Reading a Binder Interface: Mutations Against a DUF3107 Family Protein

Target, a DUF3107 family protein from Corynebacterium (possibly one domain of it): MSVDIKIGFVGSQRELAIASREERDALNNKISAALTADGESVLELDDTVGHRYLIRTSRIAWVEVGEGHSRQVGFIGN
Starting binder, a minibinder of 69 residues: GVVAKIEFVVAGIPVKLTITRKGLVYMLMFQYRPRDKDGELRAMTLFLNEVTEEDIQDKIEEFKRELAQ

The target site combines a helix, a strand and nearby loops. The helix offers Arg24, Asn28, Ile31, Ser32, Leu35 and Thr36, so it has both polar and greasy patches. The strand runs from Ala61 to Glu67, with Trp62 and Val63 along it and acidic Glu64 and Glu67 towards one end. Thr57, Ser58, Ile60 and His69 lie close by.

In the starting model, the binder's fourth strand lines up with this target strand. Binder Thr45, Phe47 and Asn49 form backbone hydrogen bonds with target Val65, Val63 and Ala61. Binder Phe47 also reaches into the helix's greasy patch, while binder Lys22 and Val25 meet the helix near Thr36. The loop before the fourth strand, residues 41 to 43, lies near target Glu67, Gly68 and Ser70.

Everything here, structures and effects alike, is what a structure prediction model leads us to expect; nothing was measured, and real binding may differ. Each round makes one mutation in the working design, the best version so far. Try guessing each effect before reading the answer.

1. Q: Binder Asn49, on the fourth strand, uses its side chain to hydrogen-bond the backbone of target Ile60. It also rests against target Ala61 and pairs with it backbone to backbone. What does Asn49 to Met do?
A: The mutation is computed to be unfavorable, so the starting binder remains the working design. Met49 keeps no steady contact with the target, and the binder settles in a different pose. A likely reason is that methionine's greasy side chain cannot replace asparagine's hydrogen bond.

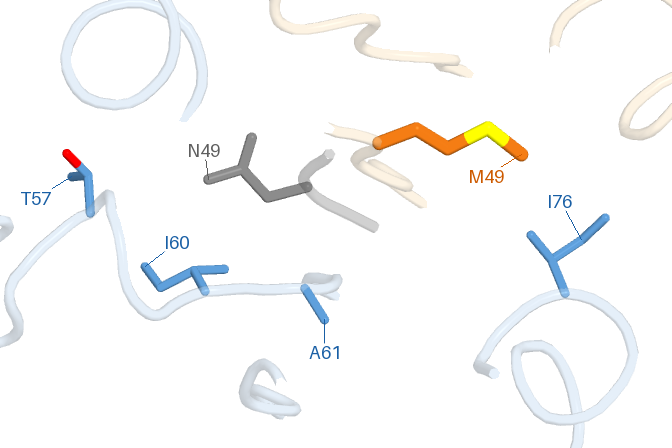
Close-up of Asn49 to Met, with the old side chain in gray, the new one in orange and target residues Thr57, Ile60, Ala61 and Ile76 in blue. Here and below, any dashes link polar atoms that lie close in one sampled model; some don't hold up in repeat predictions, and the text doesn't count them.

2. Q: Binder Arg42, in the loop before the fourth strand, forms a salt bridge with target Glu67 and lies against Glu67 and Gly68. How does the working design respond to Arg42 to Glu, which reverses the charge?
A: This one is computed to be neutral, and the working design is unchanged. Glu42 now sits near target Glu67, a like charge, and the neighboring binder Ala43 loses its backbone hydrogen bond to target Arg24. The pose shifts, and binder Phe47 gains contact with target Val65. The lost salt bridge would suggest a penalty, so the contacts do not clearly explain the result.

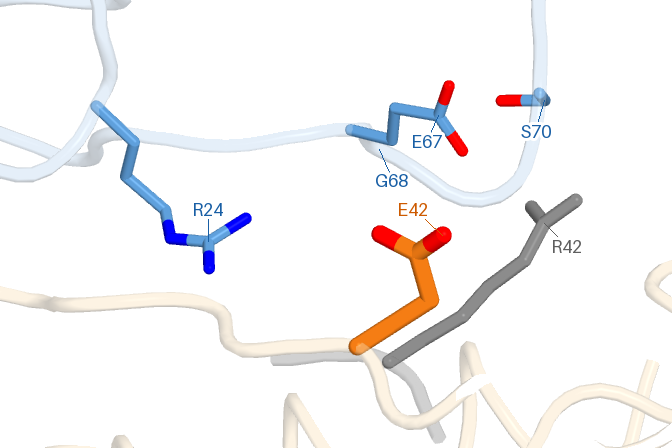
Close-up of Arg42 to Glu, with target residues Arg24, Glu67, Gly68 and Ser70.

3. Q: Return to binder Asn49, with its hydrogen bond to the backbone of target Ile60 and its pairing with Ala61. What if the mutation is Asn49 to Val, a smaller greasy residue than methionine?
A: Asn49 to Val is computed to be strongly unfavorable, and the working design stays as it was. Val49 has no steady target contact. The pose shifts, and binder Val25 loses its hold on target Leu35 and Thr36. There are gains elsewhere: binder Lys22 hydrogen-bonds the backbone of target Leu35, Met29 meets Leu35, and the backbone of Gly1 bonds to target Asp38. They do not rescue the prediction. As with methionine, the side chain cannot form asparagine's hydrogen bond, which probably contributes.

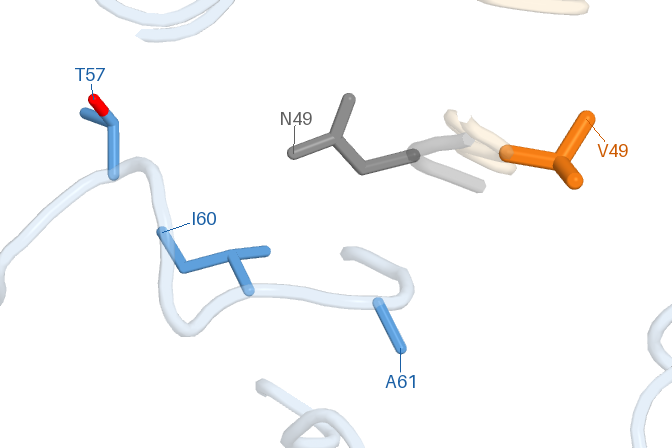
Close-up of Asn49 to Val, with target residues Thr57, Ile60 and Ala61.

4. Q: The same binder position, with the same contacts to target Ile60 and Ala61, now receives a large aromatic residue. What is the effect of Asn49 to Trp?
A: Strongly unfavorable is the computed verdict, and the working design again keeps Asn49. The model does not settle on a pose it can trust, so there are no reliable new contacts to interpret. Tryptophan is much larger than asparagine, and poor fit is a possible cause.

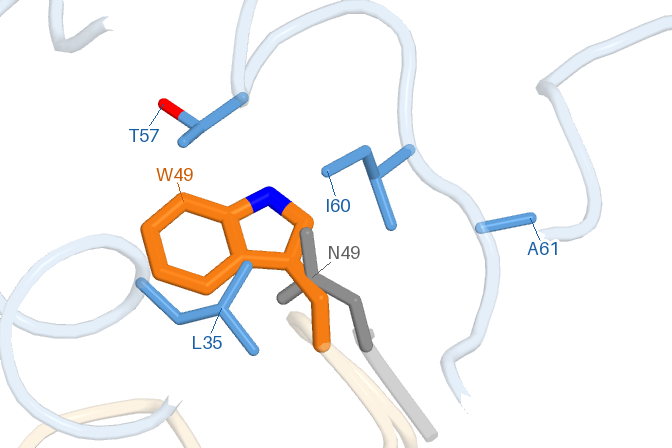
Close-up of Asn49 to Trp, with target residues Leu35, Thr57, Ile60 and Ala61.

5. Q: Binder Met44, at the start of the fourth strand, rests against target Glu64 and Gly66. What does Met44 to Lys do, placing a positive charge beside an acidic residue?
A: The mutation is computed to be favorable and is carried forward, so the working design now has Lys44. The new side chain lies along target Glu64 and forms a salt bridge with it, while binder Leu41 gains contact with target Gln72. Opposite charges attract, which probably makes lysine the better partner for Glu64 in this pose.

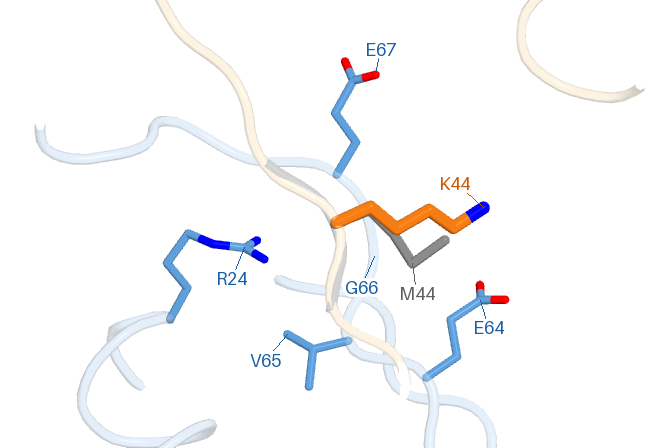
Close-up of Met44 to Lys, with target residues Arg24, Glu64, Val65, Gly66 and Glu67.

6. Q: Binder Leu48, on the fourth strand next to Asn49, only grazes target Ala61 and Trp62. Would Leu48 to Lys change much?
A: It is computed to be unfavorable, and Leu48 is kept. Lys48 does gain contact with target Trp62, and binder Thr45 gains a hydrogen bond to target Arg24. However, the neighboring Asn49 loses its hydrogen bond to Ile60 and all its contact with Ala61. Losing that anchor may outweigh what lysine gains.

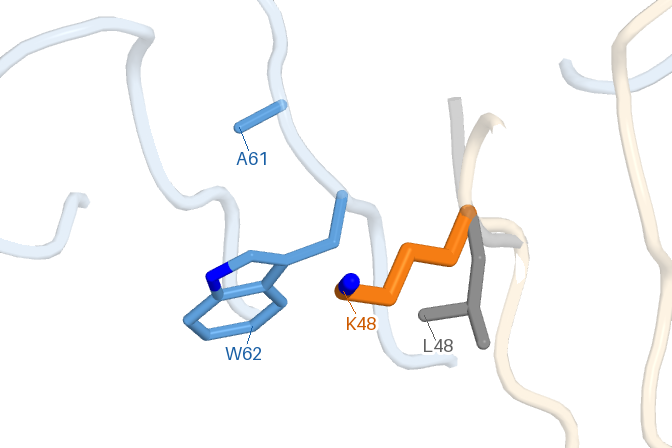
Close-up of Leu48 to Lys, with target residues Ala61 and Trp62.

7. Q: Binder Ala43, in the loop just before the fourth strand, makes backbone hydrogen bonds to target Arg24 and Gly68. What follows from Ala43 to Pro?
A: Here the change is computed to be favorable, and the working design now carries both Lys44 and Pro43. Pro43 gives up those hydrogen bonds and rests against target Arg24 instead. The pose shifts: binder Thr20 meets target Thr36, Lys22 hydrogen-bonds the backbone of Ala37, and Met27 reaches Ser32. In exchange, binder Val25 leaves Leu35 and Thr36, and Gln31 loses a hydrogen bond to Ser70. Proline stiffens a backbone, which may help hold the loop in this new arrangement.

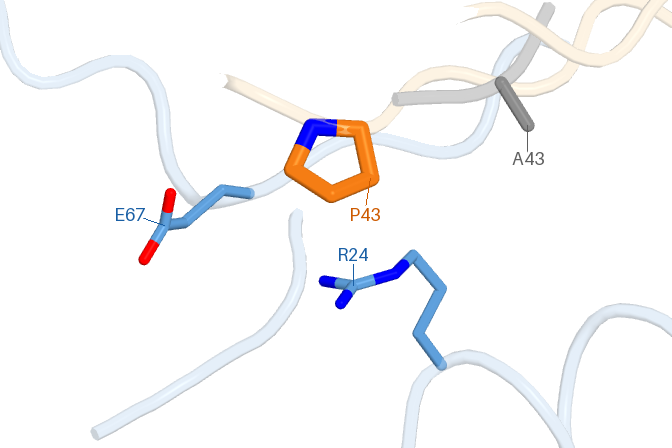
Close-up of Ala43 to Pro, with the old binder laid onto the new pose and target residues Arg24 and Glu67.

8. Q: Binder Met27, on the third strand, now lies against target Ser32, Leu35 and Thr36 on the helix. How does Met27 to Asp fare?
A: Asp27 is computed to be strongly unfavorable, and the working design keeps Met27. The shorter side chain still meets Leu35 and Thr36 but loses Ser32, while binder Lys22 gains a hydrogen bond to the backbone of Leu35. A likely reason is that a charged side chain is a poor neighbor for greasy Leu35.

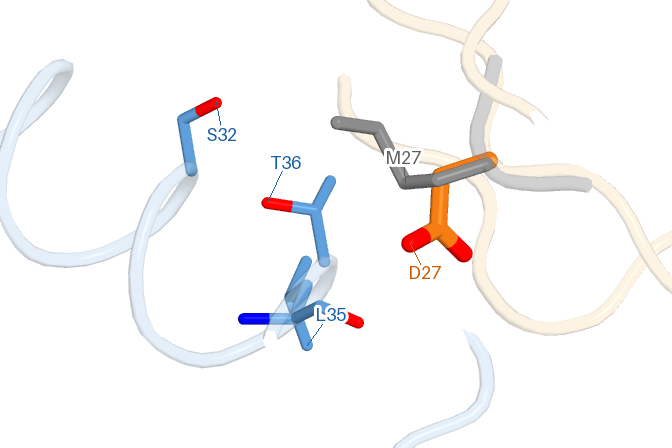
Close-up of Met27 to Asp, with target residues Ser32, Leu35 and Thr36.

9. Q: Binder Lys37 sits in the loop between the third and fourth strands, with no steady contact to the target. Does Lys37 to Tyr matter?
A: Despite its distance from the target, the mutation is computed to be strongly unfavorable, and Lys37 stays. Tyr37 makes no steady contact either, but the pose shifts. Binder Thr20, Lys22 and Met27 lose the contacts with Thr36, Ala37 and Ser32 that arrived with Pro43. Binder Val25 returns to Leu35 and Thr36, and Lys44 to Glu64. The contacts show what moved, but not why tyrosine would cause it.

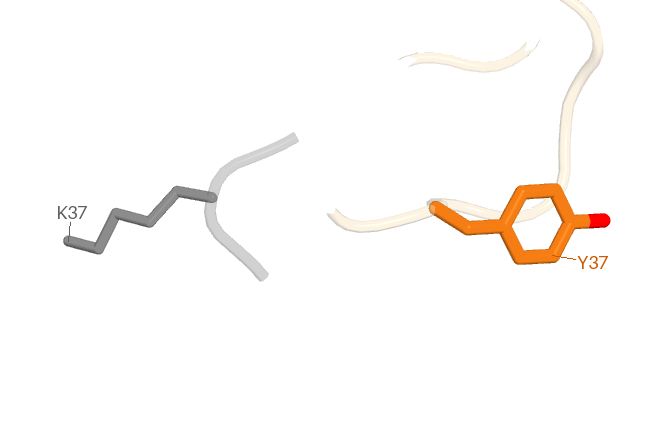
Close-up of Lys37 to Tyr, with the old binder laid onto the new pose and no target residue close enough to be drawn.

10. Q: Binder Pro34, in the same loop, has no steady contact with the target. What does Pro34 to Thr change?
A: The effect is computed to be neutral, and the working design keeps Pro34. Thr34 touches nothing steadily, although binder Lys37 now meets target His69 and Lys44 lies against Glu64. A position this far from the interface may simply have little influence.

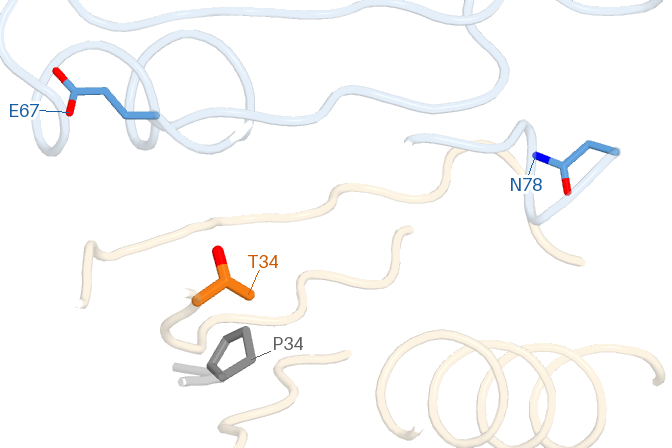
Close-up of Pro34 to Thr, with target residues Glu67 and Asn78.

11. Q: Binder Pro43 rests against target Arg24. What happens with Pro43 to Ile, which is greasy but lacks proline's ring?
A: The swap is computed to be strongly unfavorable, and Pro43 is retained. Ile43 still touches Arg24, yet the pose shifts as it does with Tyr37: Thr20, Lys22 and Met27 lose the same helix-side contacts, while Val25 and Lys44 regain theirs. Isoleucine does not restrict the backbone as proline does, which may be why the arrangement is lost.

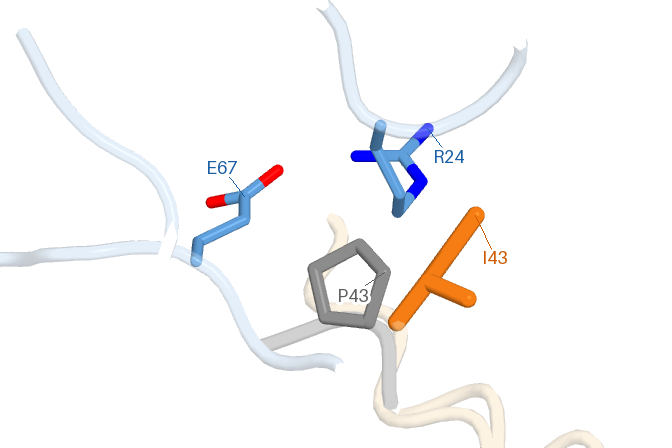
Close-up of Pro43 to Ile, with target residues Arg24 and Glu67.

12. Q: With Pro43 in place, binder Lys44 only skims target Glu64, Val65 and Gly66. What does reversing the earlier change, Lys44 to Met, do now?
A: It is computed to be neutral, so Lys44 remains. Met44 rests against Glu64 and Gly66. In the current pose, lysine has no steady salt bridge to lose, which probably explains why the two residues come out level.

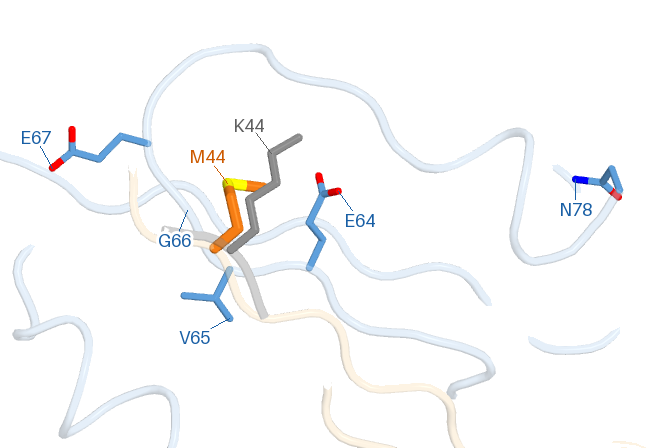
Close-up of Lys44 to Met, with target residues Glu64, Val65, Gly66, Glu67 and Asn78.

13. Q: Binder Arg42, in the loop, now makes only slight contact with target Glu67 and His69. What does trimming it, Arg42 to Ala, do?
A: Little, it seems: the mutation is computed to be neutral, and Arg42 is kept. Ala42 still brushes Glu67. With so little contact at the outset, there is probably little to lose.

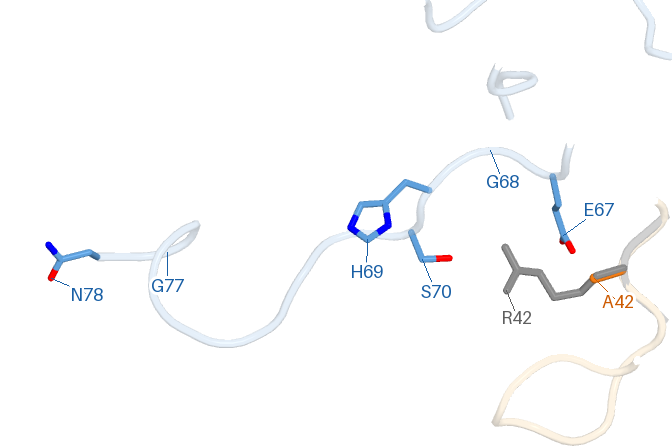
Close-up of Arg42 to Ala, with target residues Glu67, Gly68, His69, Ser70, Gly77 and Asn78.

14. Q: Binder Leu48, on the fourth strand, still has only light contact with target Ala61 and Trp62. How does Leu48 to Val compare?
A: The two are computed to be about equal, a neutral result that leaves Leu48 in the working design. Val48 has the same light contact with the same two residues. Both side chains are greasy and similar in size, which fits the lack of change.

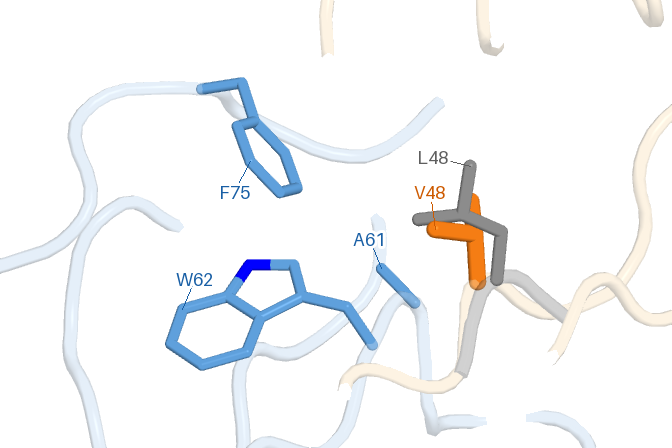
Close-up of Leu48 to Val, with target residues Ala61, Trp62 and Phe75.

15. Q: Binder Leu46, on the fourth strand, lies against target Trp62. Does an aromatic residue suit this place, in Leu46 to Phe?
A: Phe46 is computed to be strongly unfavorable, and the working design holds on to Leu46. The new side chain meets Glu64 rather than Trp62. The pose shifts again, with Thr20, Lys22 and Met27 losing their helix-side contacts and Val25 and Lys44 regaining theirs. Phenylalanine is bulkier than leucine and may not fit the space beside Trp62.

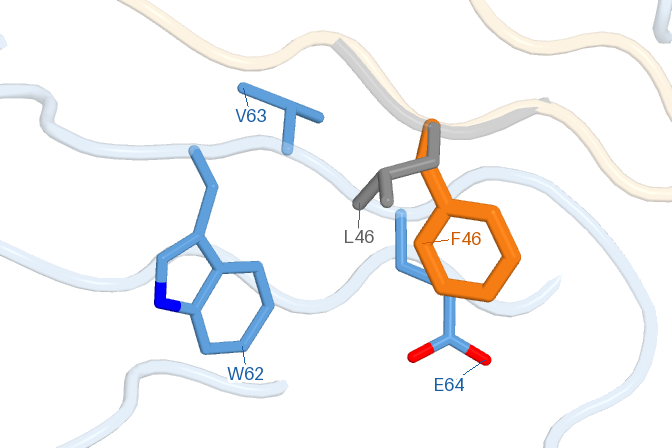
Close-up of Leu46 to Phe, with target residues Trp62, Val63 and Glu64.

16. Q: Binder Pro34, in the loop, has no steady target contact. Could a longer side chain, Pro34 to Met, find one?
A: Only a faint one, with target Arg71, and the mutation is computed to be neutral. Pro34 stays. Binder Lys44 regains its salt bridge with Glu64, but without a predicted benefit overall. The contacts do not show why that gain counts for so little.

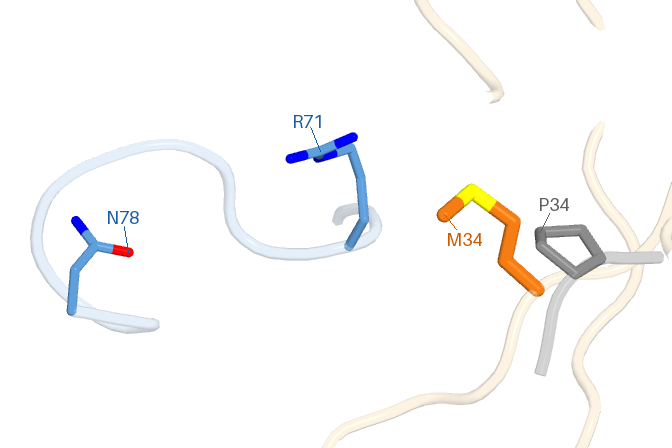
Close-up of Pro34 to Met, with target residues Arg71 and Asn78.

17. Q: Binder Met27, on the third strand, touches target Ser32, Leu35 and Thr36. What does Met27 to Asn do, being polar but uncharged?
A: This is computed to be unfavorable, though less severely than aspartate, and Met27 stays. Asn27 keeps Leu35 and Thr36 but loses Ser32, just as Asp27 does. Polarity alone may be costly beside Leu35, with a negative charge adding to the penalty.

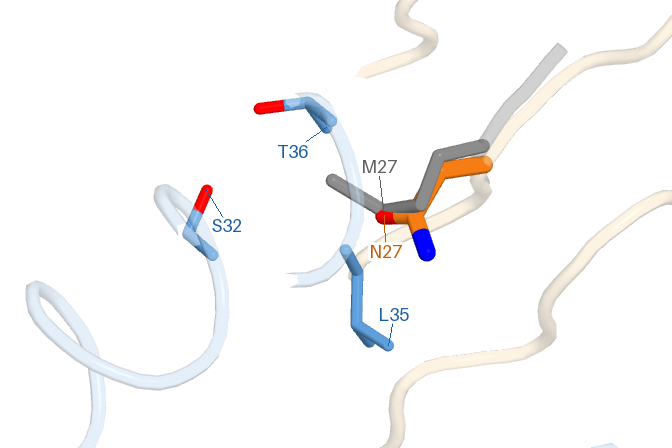
Close-up of Met27 to Asn, with target residues Ser32, Leu35 and Thr36.

18. Q: Binder Phe47, on the fourth strand, lies against target Asn28, Ile31, Ser32, Leu35 and Val63, and pairs with Val63 through the backbone. Is the aromatic ring needed, or will Phe47 to Leu serve?
A: The exchange is computed to be neutral, and the working design keeps Phe47. Leu47 loses Asn28 but holds the other four contacts and the backbone pairing, while binder Met29 moves against Asn28. Leucine is also greasy, which probably lets it fill much the same role.

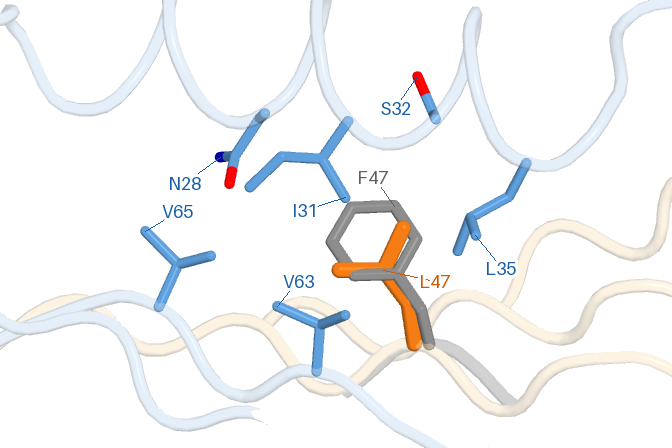
Close-up of Phe47 to Leu, with target residues Asn28, Ile31, Ser32, Leu35, Val63 and Val65.

19. Q: Binder Arg42, in the loop, has slight contact with target Glu67 and His69. What does a greasy replacement, Arg42 to Ile, do?
A: It is computed to be neutral, and Arg42 remains. Ile42 rests more firmly against Glu67 without a predicted gain. A greasy side chain has no charge to offer an acidic one, so closer contact there may add little.

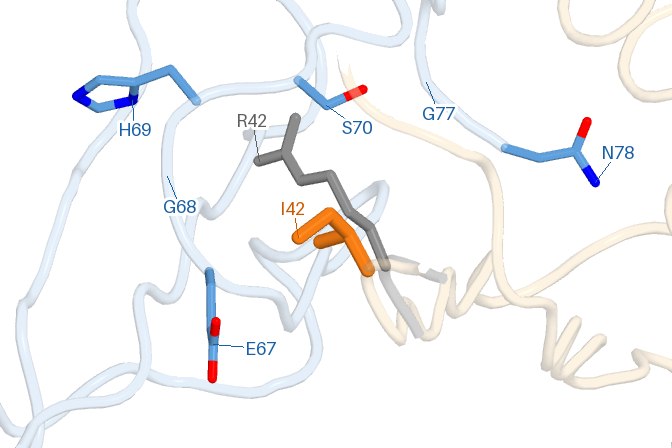
Close-up of Arg42 to Ile, with target residues Glu67, Gly68, His69, Ser70, Gly77 and Asn78.

The best design overall is the one with Met44 to Lys and Ala43 to Pro, and it is predicted to be far better than the starting binder.
Best design: GVVAKIEFVVAGIPVKLTITRKGLVYMLMFQYRPRDKDGELRPKTLFLNEVTEEDIQDKIEEFKRELAQ

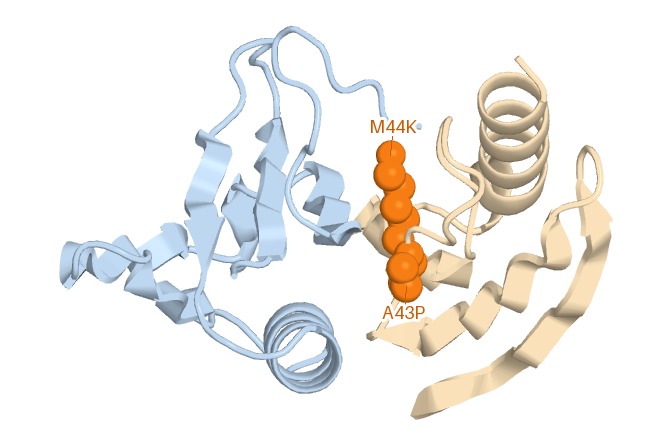
The whole final complex, with the target in pale blue, the binder in pale orange and the side chains that differ from the start shown as orange spheres.

What does this target want from a binder? The predictions favor a fourth strand that pairs with the target strand and carries a precise side chain at several positions. At 49 they favor asparagine, which hydrogen-bonds the target's backbone near Ile60; methionine, valine and tryptophan all fare worse. At 47 a greasy side chain suits the patch formed by Ile31, Leu35 and Val63, and phenylalanine and leucine come out level. At 46 leucine is preferred beside Trp62, and phenylalanine is best avoided. At 48 leucine and valine are equivalent, while lysine, tried before Pro43 was present, appears to disturb Asn49.

On the third strand, position 27 faces the helix and favors methionine. Asparagine is unfavorable there and aspartate more so, which argues against polar and especially acidic groups.

In the loop, position 43 favors proline over alanine and strongly over isoleucine. At 44 the lesson depends on context: lysine beats methionine beside Ala43, where it pairs with Glu64, but the two are level beside Pro43. Position 42 tolerates arginine, glutamate, alanine and isoleucine, although glutamate was tried only in the original pose. Position 34 accepts threonine or methionine in place of proline.

Finally, distance from the target is no guarantee of safety. Tyrosine at 37 touches nothing steadily, yet it is predicted to be strongly unfavorable. Like isoleucine at 43 and phenylalanine at 46, it comes with the loss of the contacts that Thr20, Lys22 and Met27 make along the helix side. The predictions therefore favor checking whether a mutation preserves the whole pose, as well as what its own side chain touches.